Client: Which part of the target does this binder cover?

Consultant: The target is an acetyltransferase from Limnothrix, possibly just one domain of it. The binder, a nanobody, lies across a helix and loop near the start of the chain, a strand and loop in the middle, and a later loop leading into another helix. All the structures and binding outcomes here are computed, and none has been measured.

Client: Here is the target: MTIDDLAPVFHLGEQLFQNELYPTLYRTWDEWEVTGLYNTDPEYCLIAEVEGEFAGFVLGTVIEKQVTYGYINWLGVDHRFQRRGVADSLVDRFVERTIHQGARSLFIDTDPANEPAVKFFTRKGFDNVRRHVYMSLDLGQHPYFGRLIDYEQDQVERAARKHRRRAKG

And here is the starting nanobody: EVQLVESGGGLVQTGDSLRLSCAASGSTSGIDIMAWFRQAPGKQRELVARVDTRLSTNYADFAKVRFTISRDTAKQTVYLQMSSLRPEDTAVYYCAVVNLFSLYWGQGTQVTVSS

Predicted complex (target, then binder):
């Protein structure tokens, strides 16, 4: 994947990873996500082509700690190229690259309701299924947010009064 | 490959009900999400509702009260029951399906709501 591939990758992901389609998704697809992964780990951002046409992508990262592991963050295939082995090739190439870099483990996450994806990754050898709870807090409804808004409004009002008083002369 | 065929659109009056259907055919074993979108003239396409394999749903705010999405997993068909239709619901309604790692669109069906 090169810098010229960023636009087609972003546009395919815009269609595939809409928040409205995936209300439980805890990652957001945007330009920062794509450019962030590409800038951090360009070697683990792969595209597929079929007869010279862009057909799909896999974006991920390798985390080098005491034990090195890989993570597939996003996988997408243009519908025109489904059932051509695009997803299989992308994942196989990603696996090969992470092994080559010394990774001992490779992770993905998906919605348990996405049974086709679970079956796909199971066929690719993923196992050790773990379930966890993802929770969020709406900070716009938090009492501290309300107090902060009141404080900021009070500072604006004080600045406005000072401005009017400076015109006394 | 998945093929989507929408049906049930048409011209109706304010206050009427209408039921849209979308049948998926072809390689349907990979279908995760089935959804309805709409696009009014001069506006961007927007989600109406979606449903997953566990029949969990999500609706746009304008649809929460008046529209119901449902799914027949045996037939791989998704429905949109629209009630209390208004002129602002006039749009082309599109079926969308996430099949494995790809998104498919139907050709769309016109819904026109007259005063």
């Amino acid at each position: 994947m090169t810098i010229d591939d960023l636009a087609p990758v972003f546009h395919l992901g815009e269609q595939l990873f809409q928040n409205e389609l995936y209300p439980t998704l805890y990652r957001t697809w945007d330009e920062w996500e794509v450019t962030g992964l590409y800038n951090t780990d360009p070697e683990y951002c792969l595209i597929a082509e079929v007869e010279g046409e862009f057909a799909g992508f896999v974006l991920g990262t390798v985390i080098e700690k005491q034990v090195t592991y890989g993570y597939i963050n996003w996988l997408g295939v243009d519908h025109r190229f489904q059932r051509r082995g695009v997803a299989d090739s992308l994942v196989d190439r990603f696996v090969e690259r992470t092994i080559h870099q010394g990774a001992r483990s490779l992770f993905i996450d998906t919605d348990p309701a996405n049974e086709p994806a679970v079956k796909f990754f199971t066929r690719k050898g993923f196992d050790n299924v773990r379930r966890h709870v993802y929770m969020s807090l709406d900070l716009g409804q938090h009492p501290y947010f309300g107090r902060l808004i009141d404080y900021e409004q009070d500072q604006v009002e004080r600045a406005a009064r000072k401005h009017r008083r400076r015109a006394k002369g | 490959e998945v093929q989507l065929v929408e049906s049930g659109g048409g011209l109706v009056q304010t206050g009427d009900s209408l039921r849209l259907s979308c049948a998926a055919s072809g390689s349907t074993s990979g279908i995760d999400i089935m959804a309805w979108f709409r696009q009014a003239p001069g506006k961007q396409r927007e989600l109406v509702a979606r449903v997953d394999t566990r029949l969990s749903t999500n609706y746009a705010d304008f649809a929460k009260v008046r529209f119901t999405i449902s799914r027949d997993t045996a037939k791989q068909t998704v429905y949109l029951q629209m009630s209390s239709l208004r002129p602002e619901d006039t749009a082309v309604y599109y079926c969308a399906v996430v099949n494995l790692f790809s998104l498919y669109w139907g050709q769309g069906t016109q819904v026109t709501v007259s005063s």

Consultant: Numbering runs sequentially along each chain, with no antibody scheme. Edits are always to the nanobody, and each candidate is made from and compared with the incumbent, the best design so far.

Client: What does N99Y do in CDR3?

Consultant: Predicted binding is about unchanged, so the starting design remains the incumbent. The binder's N99 hydrogen-bonds to the target's Q82 through its backbone, which tyrosine can do equally well. The ring adds contact with Q82, while the binder's R50 loses touch with the target's P23. The extra bulk brings no evident net benefit.

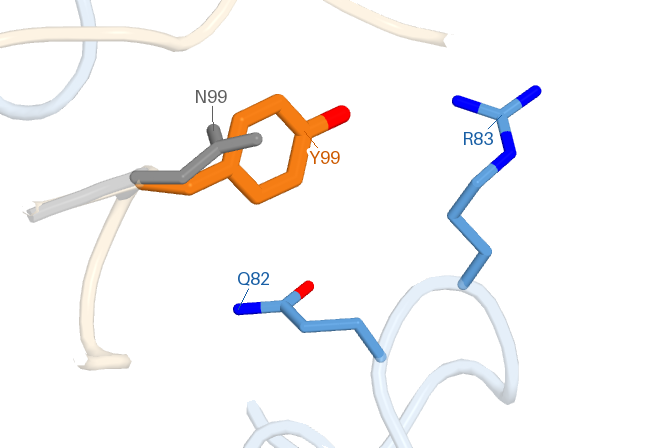
N99Y beside the target's Q82 and R83, with the old side chain in gray, the new one in orange and target residues in blue. Throughout, dashed lines are the polar contacts of just the one model drawn; some don't hold up in repeat predictions, and the text doesn't count them.

Client: How about G30D+V98I?

Consultant: The pair is predicted to strengthen binding and becomes the incumbent. In CDR1, G30 only grazes the target's P116, whereas aspartate rests against it and forms a salt bridge with the target's K119. The binder's D32 also gains contact with P116, though its R50 loses the target's P23. In CDR3, V98 brushes the target's L21 and Y22, and isoleucine just as lightly brushes L16 and Y22. The contacts change more at position 30, but neither edit appears alone, so the credit stays with the pair.

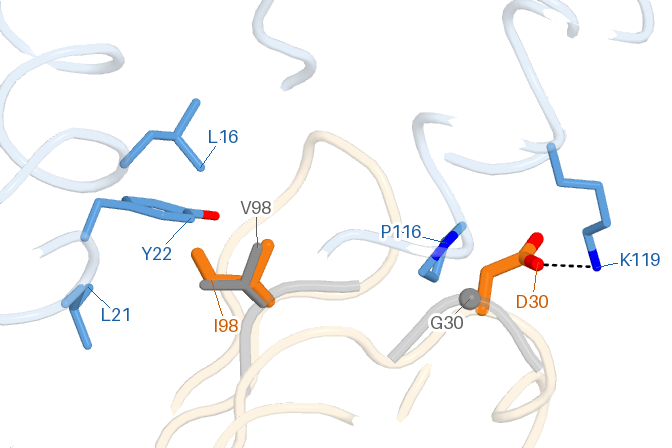
G30D+V98I with the target's L16, L21, Y22, P116 and K119.

Client: And D52N+S102D?

Consultant: That is a large predicted loss, and the candidate is dropped. In the incumbent, D52 in CDR2 touches the target's A113, while S102 in CDR3 hydrogen-bonds to the backbone of the target's V77 and lies against H79. The candidate has no reliable docked structure, so its contacts are unknown. Replacing a small hydroxyl with a carboxylate so near the target's backbone could be costly, but removing the charge at 52 might also matter.

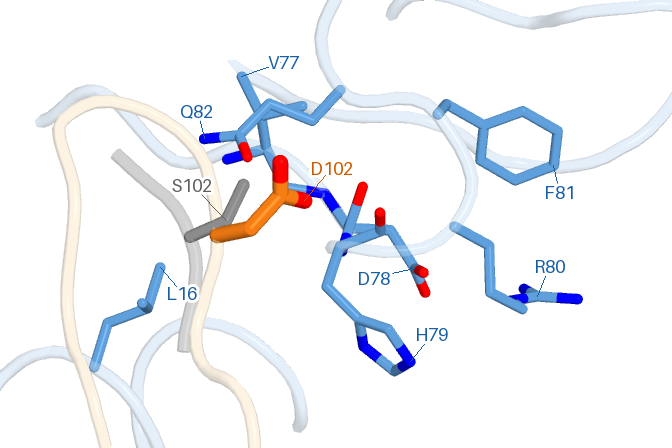
S102D, overlaid on the earlier design's pose, with the target's L16, V77, D78, H79, R80, F81 and Q82.

Client: What happens with R50H in CDR2?

Consultant: It is predicted to weaken binding severely, and the incumbent stays. The binder's R50 lies along the target's L21 and hydrogen-bonds to its backbone. With histidine, the nanobody cannot be placed on the target with any confidence. This is a single edit, so the position clearly matters to the prediction. Histidine is shorter and mostly uncharged, and probably cannot reproduce arginine's reach and bonding.

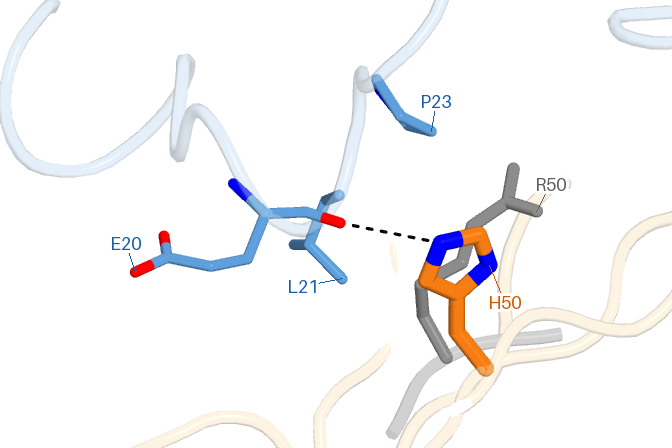
R50H near the target's E20, L21 and P23.

Client: What about S27K in CDR1?

Consultant: There is no real predicted gain or loss, so it is not adopted. Serine touches the target's R83, and lysine does too. A positive charge beside arginine might seem unwelcome, but both side chains are flexible and may simply hold their charges apart.

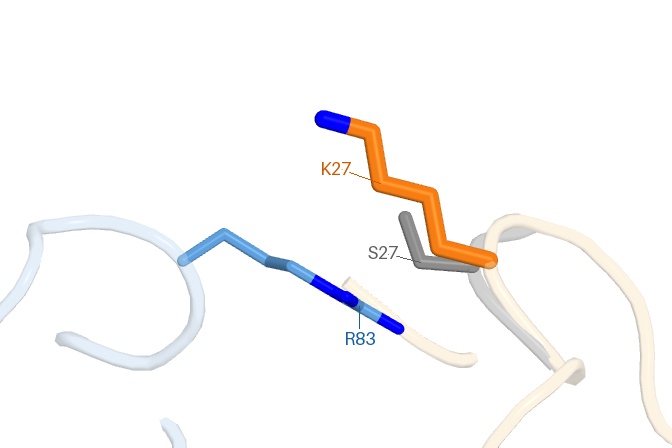
S27K next to the target's R83.

Client: How does D32Y fare, also in CDR1?

Consultant: It is a better predicted binder and takes over as the incumbent. D32 hydrogen-bonds to the target's N114 and touches both N114 and P116. Tyrosine gives up the bond, keeps the touching contacts and extends to the target's Y22 and A113, spanning loops that are far apart in sequence. The binder's R50 also regains the target's P23, while its D30 loses the salt bridge to K119. I infer that covering this surface with a broad ring is worth more than those polar links, which compete with water.

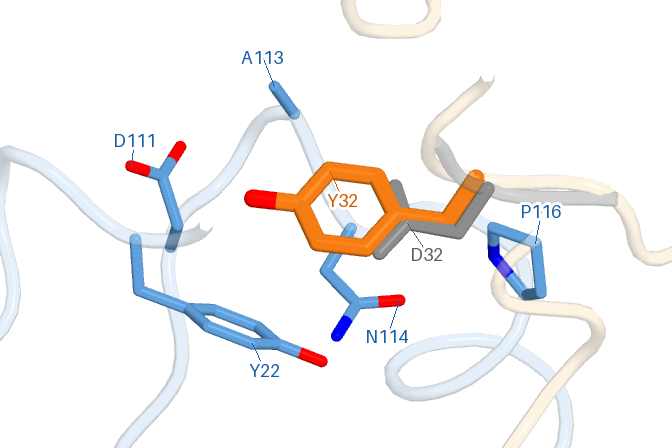
D32Y among the target's Y22, D111, A113, N114 and P116.

Client: What does I98L do in CDR3?

Consultant: It gives a predicted loss, so isoleucine stays. I98 only skims the target's L16 and Y22, and leucine actually makes firmer contact with Y22. However, the binder's F101 loses contact with the target's A117. Isoleucine branches nearer the backbone than leucine does, so the swap may shift the loop and unsettle F101. Closer contact at the edited residue need not help the interface as a whole.

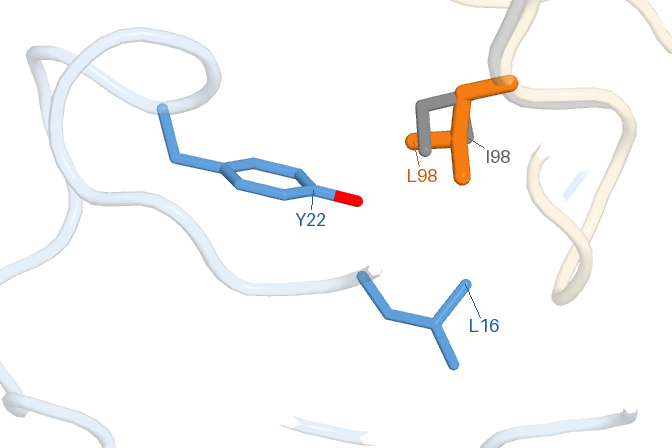
I98L with the target's L16 and Y22.

Client: How about I33T+L103N?

Consultant: This is a much poorer predicted binder and is set aside. I33 in CDR1 sits against the target's L21 and Y22, and threonine trades that for a hydrogen bond to the L21 backbone. L103 in CDR3 leans on the target's Q15, whereas asparagine bonds to the Q15 backbone and touches L16 and L21.

The binder's other residues rearrange too. R50 moves its backbone bond from the target's L21 to E20, N58 loses its bond to E20, F37 shifts from Q18 to E20, and Y32 picks up P23. The new hydrogen bonds probably cannot repay the lost nonpolar cover and altered seating, though I cannot divide the cost between the edits.

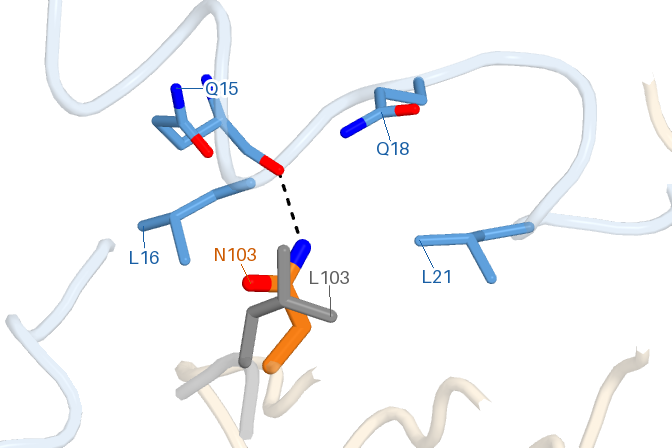
L103N with the target's Q15, L16, Q18 and L21.

Client: And S27L+R50I?

Consultant: Binding is predicted to weaken sharply, leaving the incumbent in place. In the incumbent, S27 hydrogen-bonds to the target's R83, and R50 bonds to the backbone of the target's L21 while touching L21 and P23. Neither new side chain can form a hydrogen bond, and no trustworthy complex emerges. Given R50H, I suspect the loss of arginine, but S27L may contribute.

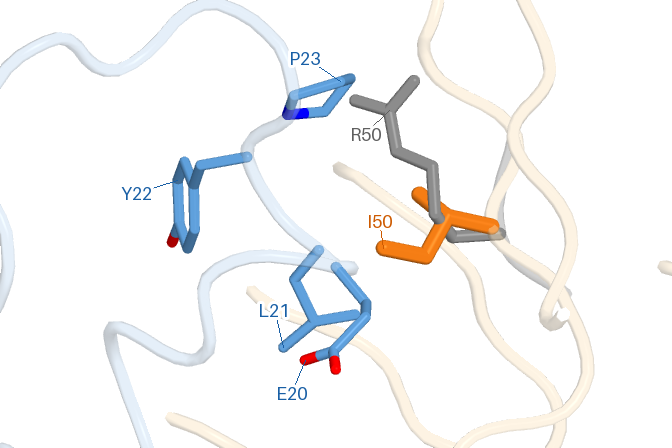
R50I, superimposed on the earlier design's pose, with the target's E20, L21, Y22 and P23.

Client: What comes of S27P+L100Y?

Consultant: The pair is a poorer predicted binder and is not kept. Proline at 27 still touches the target's R83, but lacks serine's hydrogen bond and restricts the CDR1 backbone. In CDR3, L100 contacts the target's P116 and F120, while the larger tyrosine retains only P116. Either edit could account for the result.

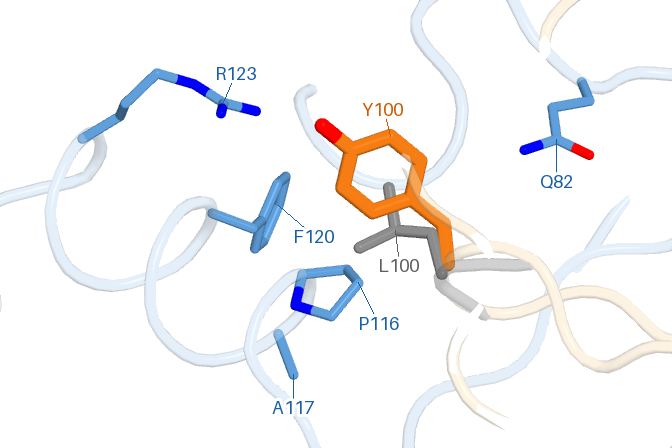
L100Y near the target's Q82, P116, A117, F120 and R123.

Client: What about F101Y in CDR3?

Consultant: That one added hydroxyl brings a large predicted loss, so phenylalanine stays. F101 nestles among the target's L75, V77, A87, A117, F120 and F121, a nonpolar pocket between strand and helices, and its backbone hydrogen-bonds to that of V77. Tyrosine keeps the backbone bond and touches G76, but loses A117 and F121. The pocket probably has neither room nor a bonding partner for the hydroxyl. The salt bridge from the binder's D30 to the target's K119 returns without rescuing the candidate.

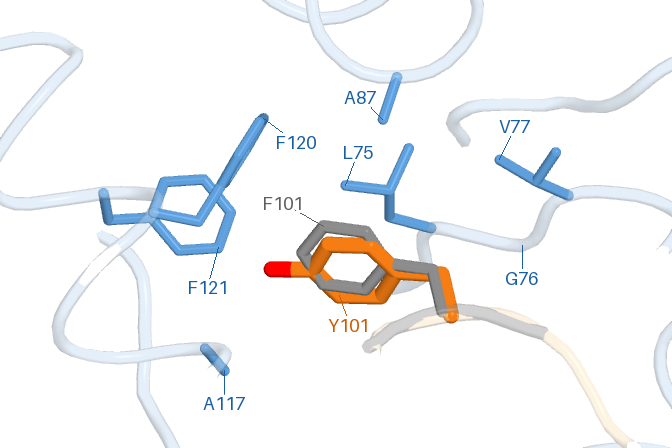
F101Y among the target's L75, G76, V77, A87, A117, F120 and F121.

Client: How does N99Q+Y104V do, both in CDR3?

Consultant: It is a predicted gain, and both edits enter the incumbent. N99 bonds to the target's Q82 through its backbone, whereas the longer glutamine uses its side chain. Y104 touches the target's H79 and Q82 and hydrogen-bonds to Q82, while valine keeps only the H79 contact. Meanwhile, the binder's S102 gains contact with Q82, and its I98 settles against the target's Y22. Removing the ring may let the loop sit more closely as glutamine takes over the side-chain bond, but neither edit is isolated.

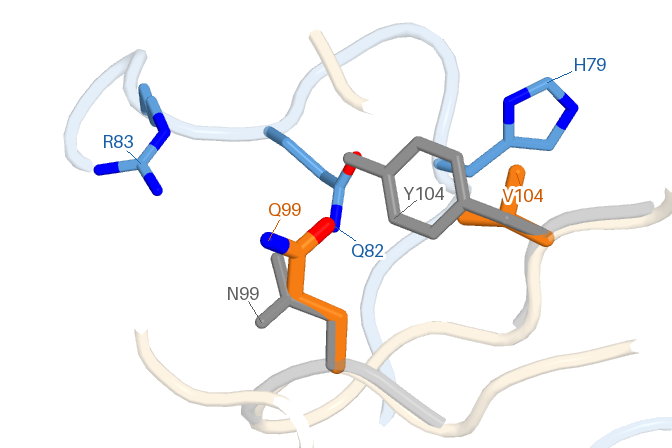
N99Q+Y104V with the target's H79, Q82 and R83.

Client: And R50K+S102I?

Consultant: Together they are predicted to weaken binding greatly, and neither is carried forward. Lysine at 50 keeps the charge and bonds to the backbone of the target's E20 and L21, but loses P23. Isoleucine at 102 touches the target's V77, H79 and Q82, but cannot make serine's bond to the V77 backbone.

Elsewhere, the binder's Y32 and I33 both lose the target's Y22, and its N58 loses the bond to E20. New contacts from the binder's E1, I98 and L100 do not compensate. The interface seems to depend on precise geometry, which either edit could disturb.

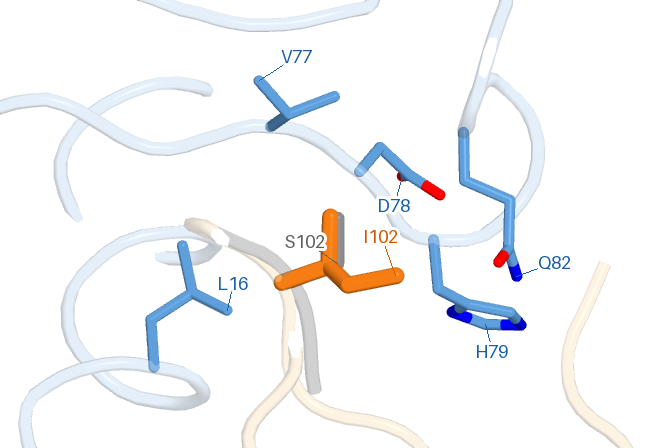
S102I with the target's L16, V77, D78, H79 and Q82.

Client: What does S27R+R54V do?

Consultant: Predicted binding stays roughly level, so the incumbent stands. S27 now only just reaches the target's R83, and arginine adds contact but brings like charges close together. In CDR2, R54 touches the target's P112 and A113 and bonds to the P112 backbone, while valine keeps only the A113 contact. That bond appears dispensable in this pairing, although the edits could be offsetting each other.

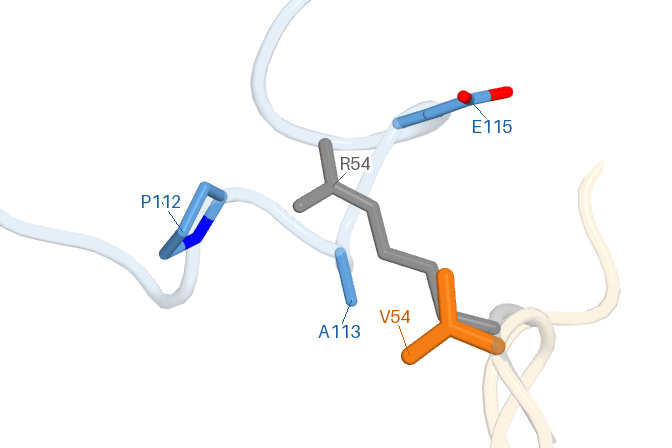
R54V near the target's P112, A113 and E115.

Client: How about Y32R+F101H?

Consultant: It is a far poorer predicted binder and is discarded. Y32 spans the target's Y22, A113, N114 and P116, and F101 fills the nonpolar pocket. The edits replace the first ring with a flexible charged chain and the second with a smaller, polar ring. Both plausibly hurt, but without a dependable structure I cannot trace the loss to particular contacts.

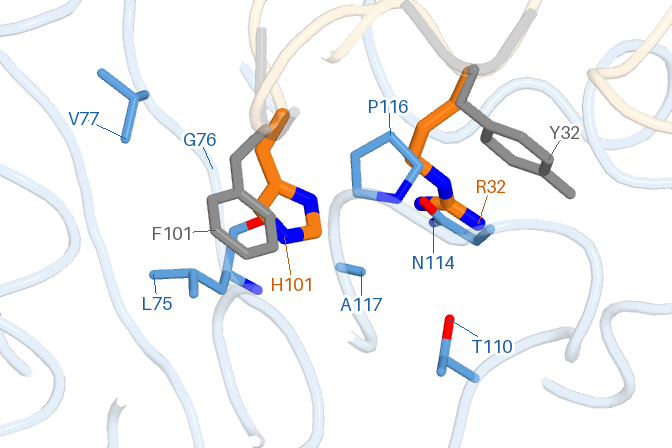
Y32R+F101H, laid over the earlier design's pose, with the target's L75, G76, V77, T110, N114, P116 and A117.

Client: Which design comes out best overall?

Consultant: It carries G30D+D32Y+V98I+N99Q+Y104V. It is a far better predicted binder than the start, and its interface is modelled with confidence.

Its sequence is: EVQLVESGGGLVQTGDSLRLSCAASGSTSDIYIMAWFRQAPGKQRELVARVDTRLSTNYADFAKVRFTISRDTAKQTVYLQMSSLRPEDTAVYYCAVIQLFSLVWGQGTQVTVSS

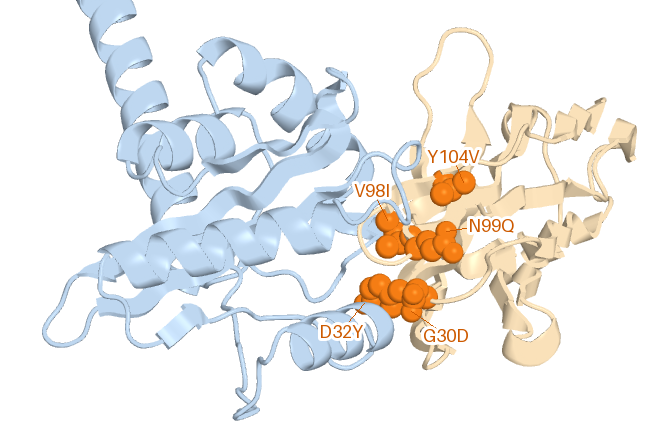
The whole final complex, with the target in pale blue, the binder in pale orange and the side chains that differ from the start as orange spheres.

Client: So what does this target want from a binder?

Consultant: The predictions favor phenylalanine at binder position 101, filling the pocket around the target's V77 and F120, and arginine at 50, bonding to the backbone of the target's L21. They favor tyrosine at 32, spanning the target's Y22 and P116, and isoleucine over leucine at 98.

On the evidence of paired edits only, they also favor aspartate at binder position 30, nonpolar side chains at 33 and 103, leucine at 100, a small hydrogen-bonding serine at 102, and glutamine at 99 with valine at 104. Positions 27 and 54 look more forgiving.

The predictions argue against putting polar groups in the pocket, replacing the binder's R50, or accepting a new contact at the price of displacing established ones.